Reshaping a minibinder against ferritin

The starting design is a 78-residue minibinder that lays two helices and their connecting loop against a mostly helical patch of ferritin, the iron-storage protein.

Target sequence: MTAPRFADQLNEQIGHELAAHHQYLACAVHYDDLTMPQMARFFFRQALEERDHAMMMVQYLLDTGCPVRIPGTQEPVNGFDSLIAPVELALAQEKQVTEQIYALLRTAREESDFASEQFMAWFVKEQVEEVATMNDLRAVVARNHDDVDDIEEWVARETAAEGTDATAPPAAGAGA

Starting design: SIVSAQIRIVEAQIDEVNAQIDEVYAAGEEAEKERDTGEGKRRIKRLFKRLMELFYKKRILKRILKRLKEQRAAEEAQ

Here is the predicted structure of the unmutated complex.
Amino acid sequence: MTAPRFADQLNEQIGHELAAHHQYLACAVHYDDLTMPQMARFFFRQALEERDHAMMMVQYLLDTGCPVRIPGTQEPVNGFDSLIAPVELALAQEKQVTEQIYALLRTAREESDFASEQFMAWFVKEQVEEVATMNDLRAVVARNHDDVDDIEEWVARETAAEGTDATAPPAAGAGA
Amino acid sequence: SIVSAQIRIVEAQIDEVNAQIDEVYAAGEEAEKERDTGEGKRRIKRLFKRLMELFYKKRILKRILKRLKEQRAAEEAQ
């Protein structure tokens, strides 16, 4: 059975993932206002991915018969003072989410909850990739701060071949 | 009644699924002791997949049971 501390902690994490969804949406809008459509598209996709992470956690709690309580979220940062500021915020947020995901994994291990540990393994792998991607994006923006077209071209190439991950957990509401 | 017989069948199916869930959790606790080995990881993945299938089956059976109990209550009110 899903352990009660893990279930409570996962309910809190739903809120963190939804807050990340809102924050990436605000980042996307910022770059759209700057007429940087590839950066905007990147963050719109990231926003949808964070929403999907929340829905995967909702579905897991439903599947395992645990109570679900949808947390509220804080207002995201909507204003940025530099071209790189949204990416720096995103990288810091991904690092914080990574720590939260590892805390969930530790809770599952401490309680010998093998199913919850296996569920969290996908998110651990996902976070490694998300931090690496955001770190690369920060470097590209930093070295090209005077050449927006080079940033946009890099982002367009980097995102051109994205596919669906068949190993991802099922998400609540998928196919609606 | 036919509905009452159907309810008993579904209740028995839920009991069997619960017993299978308990068996998977017990096997998973044992597999956790070997989680850092290739065989342990493969066993955990198989057990996890089975567990999710059992929870899905249980959820469906519970929905069927709820509908049957509502049908029985409606018939008894006539």
């Amino acid at each position: 059975m899903t352990a009660p501390r893990f279930a409570d902690q996962l309910n809190e994490q739903i809120g963190h993932e939804l807050a990340a969804h809102h924050q990436y949406l605000a980042c996307a809008v910022h770059y759209d206002d700057l007429t940087m459509p590839q950066m905007a598209r990147f963050f719109f996709r990231q926003a949808l991915e964070e929403r999907d992470h929340a829905m995967m956690m909702v579905q897991y709690l439903l599947d395992t018969g645990c109570p679900v309580r949808i947390p509220g979220t804080q207002e995201p940062v909507n204003g940025f003072d530099s071209l790189i500021a949204p990416v720096e915020l995103a990288l810091a947020q991904e690092k914080q989410v990574t720590e939260q995901i590892y805390a969930l994994l530790r809770t599952a291990r401490e309680e010998s909850d093998f199913a919850s540990e296996q569920f969290m393994a996908w998110f651990v792998k996902e976070q490694v990739e998300e931090v690496a991607t955001m770190n690369d994006l920060r470097a590209v923006v930093a070295r090209n701060h005077d050449d927006v077209d080079d940033i946009e071209e890099w982002v367009a190439r980097e995102t051109a071949a994205e596919g669906t991950d068949a190993t991802a957990p099922p998400a609540a509401g998928a196919g609606a | 009644s036919i509905v009452s017989a159907q309810i008993r069948i579904v209740e028995a199916q839920i009991d069997e699924v619960n017993a299978q869930i308990d068996e998977v959790y017990a096997a998973g606790e044992e597999a956790e002791k070997e989680r850092d080995t290739g065989e342990g990881k493969r066993r955990i993945k198989r057990l996890f997949k089975r567990l999710m299938e059992l929870f899905y089956k249980k959820r469906i059976l519970k929905r069927i049971l709820k509908r049957l109990k509502e049908q029985r209550a409606a018939e008894e009110a006539q």

The binder's Y25 and E32 on helix 1 and L47 and L51 on helix 2 surround ferritin's F114. Nearby, binder F48 rests against ferritin's Y60, A115, Q118 and F119, while binder R35 and R59 form salt bridges with ferritin's E117 and D63, respectively.

All structures and binding outcomes here are computed, not measured. Each round swaps binder residues in the template, the best design so far.

Q: What does E32N+K41E do, with a swap on each helix?

A: It is predicted to improve binding and becomes the template. E32 puts a negative charge near ferritin's E117, whereas neutral N32 hydrogen bonds to it and still touches ferritin's F114. Binder R35 also gains a hydrogen bond to ferritin's Q118. Relieved repulsion is a plausible reason, though K41E, which makes no lasting contact, may contribute.

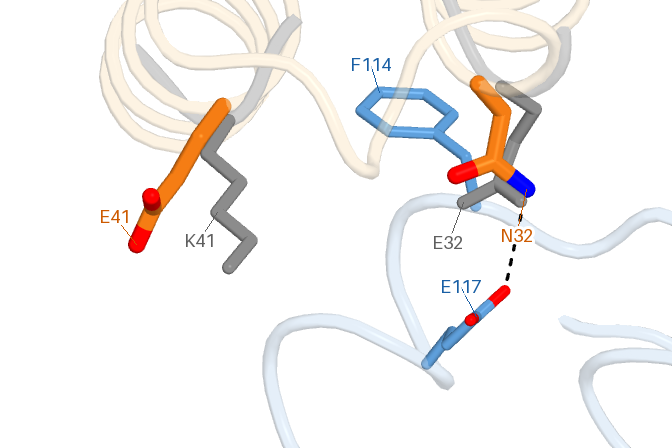
E32N+K41E with ferritin's F114 and E117, showing old side chains in gray, new ones in orange and target residues in blue. Dashes in these pictures mark polar contacts in a single prediction; some don't hold up in repeat predictions, and the text doesn't count them.

Q: How about Y25L+R35F, in helix 1 and the loop?

A: The pair is predicted to be strongly deleterious. The model cannot place this binder reliably. Neither hydrophobic replacement can reproduce Y25's hydrogen bonds to the backbone of ferritin's M1 and T2, or R35's polar links to ferritin's E117 and Q118, so either could be responsible.

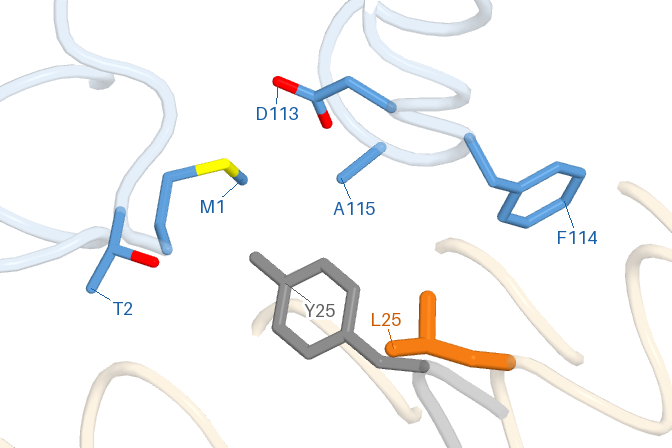
Y25L with ferritin's M1, T2 and F114.

Q: What happens when two side chains shrink, in E29A+I44V?

A: This round is predicted to be beneficial, and both swaps carry forward. On helix 1, E29 only grazes ferritin's S112 and F114, so alanine gives up little. On helix 2, V44 keeps isoleucine's contact with ferritin's Q118 but eases off F114. Shedding spare charge or bulk may help, though the contacts offer no clear explanation.

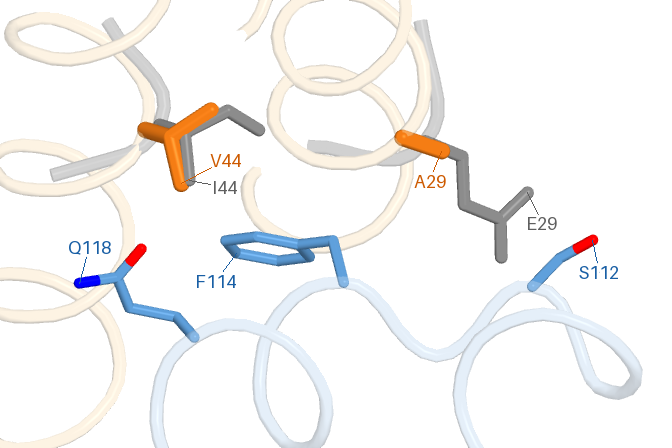
E29A+I44V with ferritin's S112, F114 and Q118.

Q: How does A29N+F48L fare?

A: It is predicted to impair binding. N29 adds hydrogen bonds to the backbone of ferritin's S112 and F114, but L48 keeps only ferritin's A115, losing Y60, Q118 and F119. The new bonds apparently cannot make up for the missing ring.

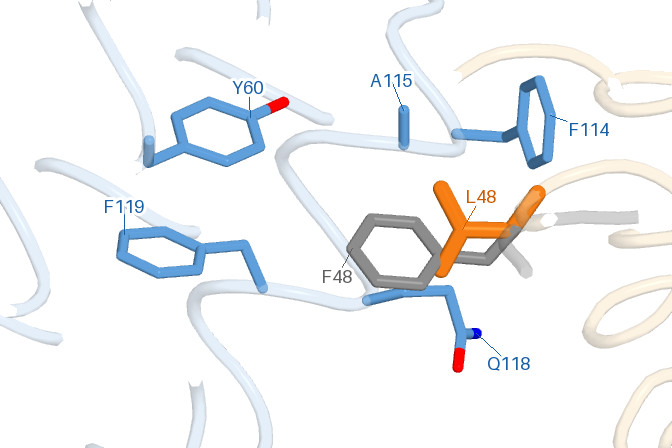
F48L with ferritin's Y60, A115, Q118 and F119.

Q: What about V44A+K45Q, neighbors on helix 2?

A: Predicted binding is greatly impaired. Q45 hydrogen bonds to ferritin's Q118, which lysine only brushed, but A44 loses valine's snug fit against that same residue. Alanine may be too small here, although neither swap is tried alone.

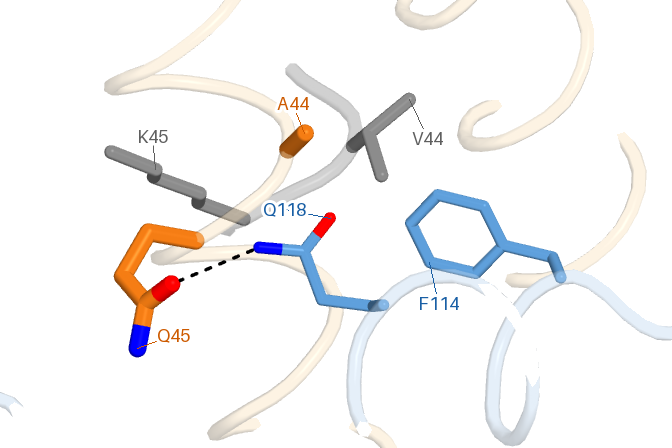
V44A+K45Q with ferritin's F114 and Q118.

Q: Where does N32A+F55L lead?

A: The combination is predicted to be deleterious. A32 loses the hydrogen bond to ferritin's E117 and scarcely reaches F114. On helix 2, L55 still lies against ferritin's D63 and T64. The visible losses point toward position 32, without clearing the leucine.

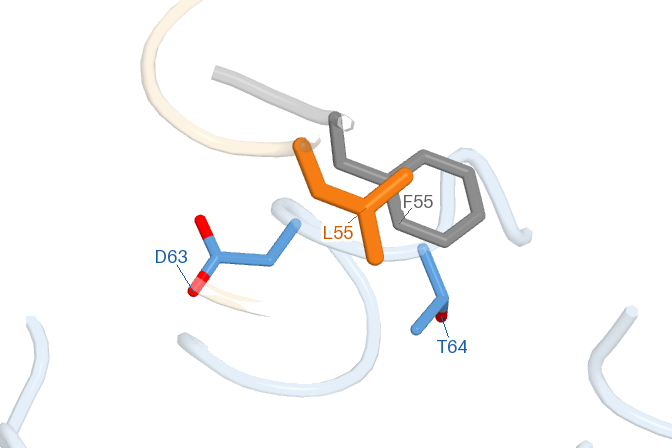
F55L with ferritin's D63 and T64.

Q: What does F48A do by itself?

A: It is predicted to impair binding severely. Alanine's methyl group touches ferritin's Q118 but cannot reach Y60, A115 or F119. Together with the leucine round, this suggests that the patch needs a broad hydrophobic side chain.

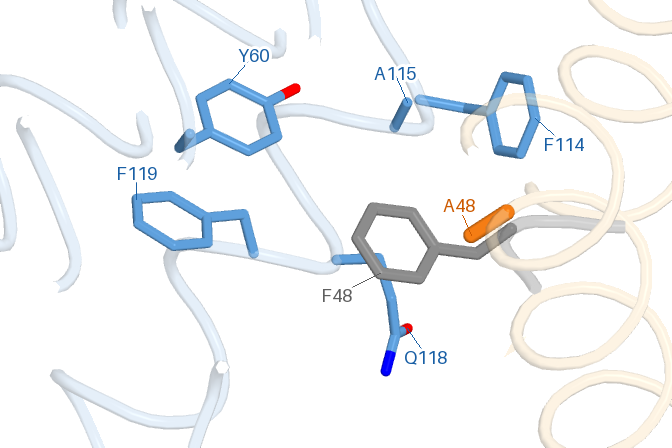
F48A with ferritin's Y60, A115, Q118 and F119.

Q: What if helix 1 gains a ring through G28Y?

A: The predicted effect is strongly deleterious. Glycine, which has no side chain, just skims ferritin's F114, and with tyrosine no dependable bound arrangement emerges. The ring may take up space that ferritin needs.

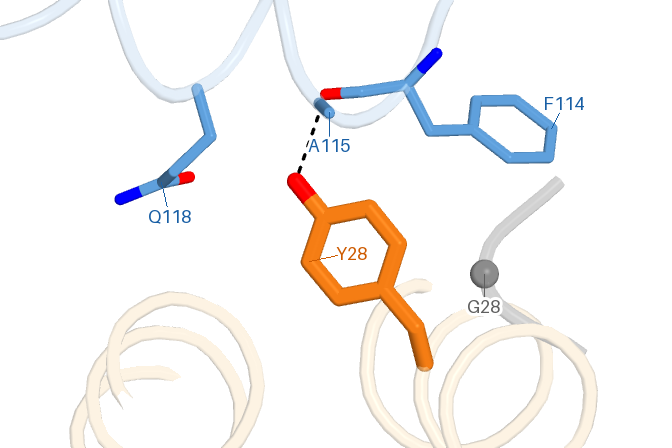
G28Y with ferritin's F114, A115 and Q118.

Q: And the smaller swap G28S?

A: This too is predicted to impair binding greatly, again leaving the binder's placement uncertain. Since even serine is poorly tolerated, glycine probably leaves room for ferritin's F114 to approach the helix.

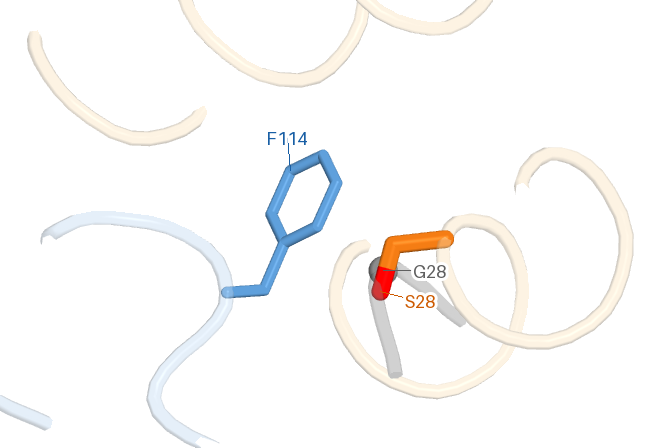
G28S with ferritin's F114.

Q: How does the loop respond to R35Y?

A: The swap is predicted to be highly deleterious. Tyrosine loses arginine's hydrogen bond to ferritin's Q118, and binder V44 also slips off that residue. Arginine's flexible reach and positive charge may suit this polar spot better than a rigid ring.

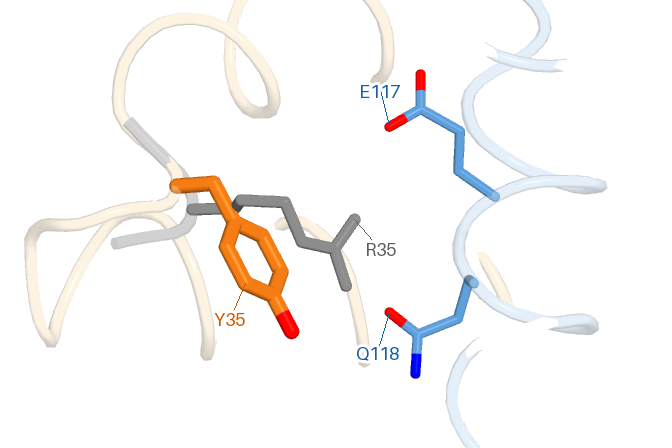
R35Y with ferritin's E117 and Q118.

Q: What comes of adding charge to helix 2 with F55R?

A: A large impairment of binding is predicted. Arginine contacts ferritin's D63 and T64 as phenylalanine does, but forms no salt bridge, and binder F48 loses touch with ferritin's Y60. Partly burying an unpaired charge could be costly, even beside an acidic residue.

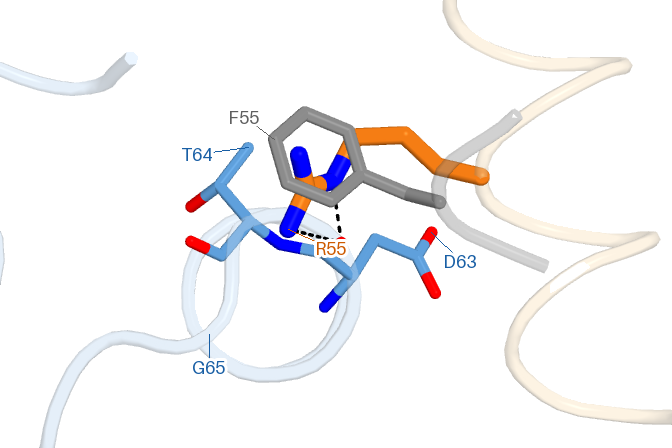
F55R with ferritin's D63, T64 and G65.

Q: What about trading one hydrophobic residue for another, in L51M?

A: It is predicted to be strongly deleterious. Both side chains meet ferritin's F114, and binder M52 and R59 even gain contacts with ferritin's D63 and L62, respectively. The contacts do not explain this result.

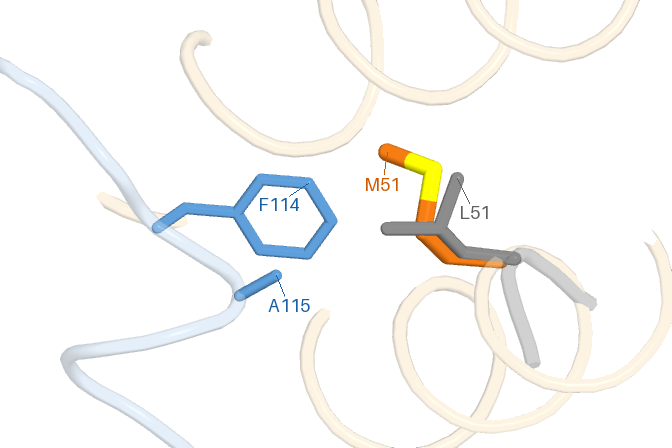
L51M with ferritin's F114 and A115.

Q: How does helix 1 take Y25V+N32H?

A: The pair is predicted to impair binding. H32 preserves asparagine's contacts with ferritin's F114 and E117, but the short V25 loses ferritin's M1 and T2 and hardly reaches F114. Binder R35, F48 and L51 also lose contacts. Removing the tyrosine seems the likelier cause, though it is not isolated.

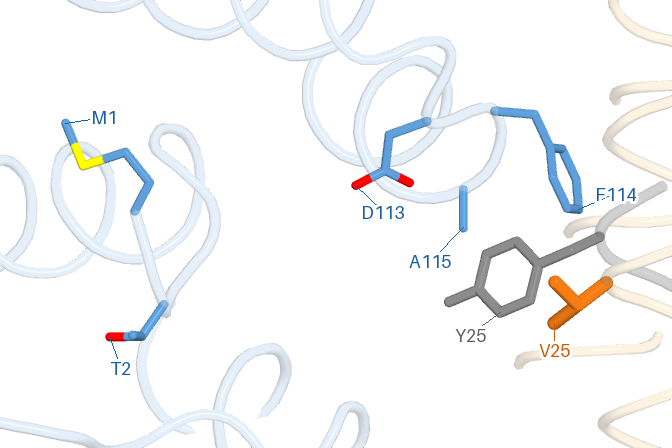
Y25V with ferritin's M1, T2 and F114.

Q: What does L47M+F55Y do on helix 2?

A: It is predicted to be roughly neutral, so the template stays. M47 keeps leucine's contact with ferritin's F114, and Y55 keeps a ring against ferritin's D63 and T64. The added hydroxyl finds no hydrogen bond with the target.

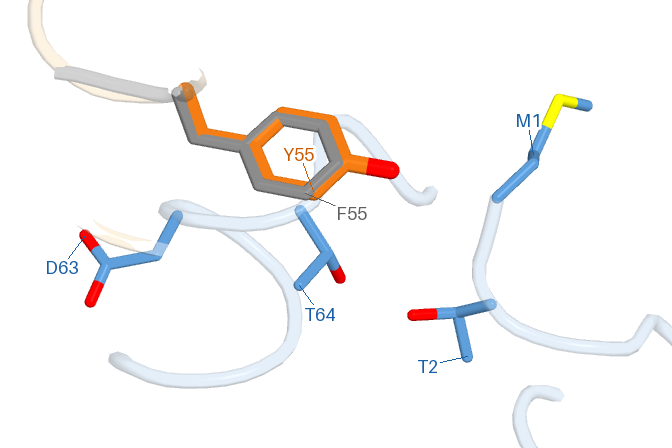
F55Y with ferritin's D63 and T64.

Q: What happens with N32Y on helix 1?

A: It is predicted to improve binding and joins the template. Y32 retains the contact with ferritin's F114 and the hydrogen bond to E117, while adding packing against S112 and E117. Binder D36 gains a salt bridge to ferritin's R109, although binder R35 now sits near that like charge. The gains apparently also outweigh lost contacts from binder Y25, R35 and F48.

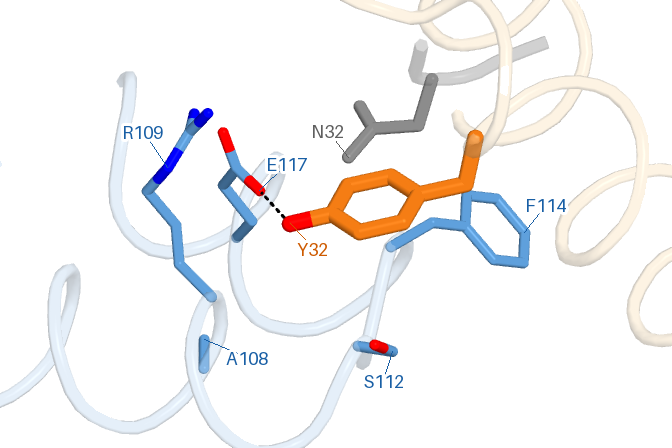
N32Y with ferritin's R109, S112, F114 and E117.

The best design overall carries E29A+E32Y+K41E+I44V. It is predicted to bind far better than the start, with a confidently modelled interface.

Final design: SIVSAQIRIVEAQIDEVNAQIDEVYAAGAEAYKERDTGEGERRVKRLFKRLMELFYKKRILKRILKRLKEQRAAEEAQ

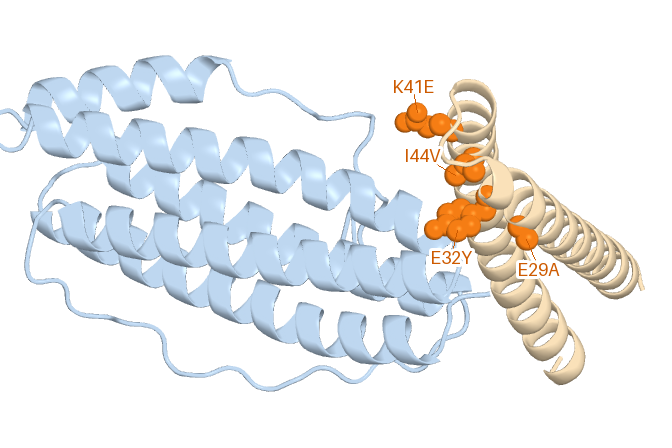
The final complex, with ferritin in pale blue, the binder in pale orange and side chains that differ from the start as orange spheres.

The predictions favor a binder that encloses ferritin's F114 without crowding it. That means tyrosines at binder positions 25 and 32, glycine at 28, and hydrophobic side chains at 44 and 47. Valine suits 44, at least alongside A29, and leucine is preferred over methionine at 51. Beyond that cluster, they favor phenylalanine at 48 over ferritin's A115, Q118 and F119, and an uncharged aromatic at 55 over ferritin's D63 and T64. Arginine is preferred at 35, while binder D36 and R59 supply salt bridges.

The predictions argue against adding a side chain at 28, shrinking 48, placing a ring at 35 or putting arginine at 55. An acidic residue at 32, facing ferritin's E117, is probably also best avoided, as is giving up close packing in exchange for a new hydrogen bond.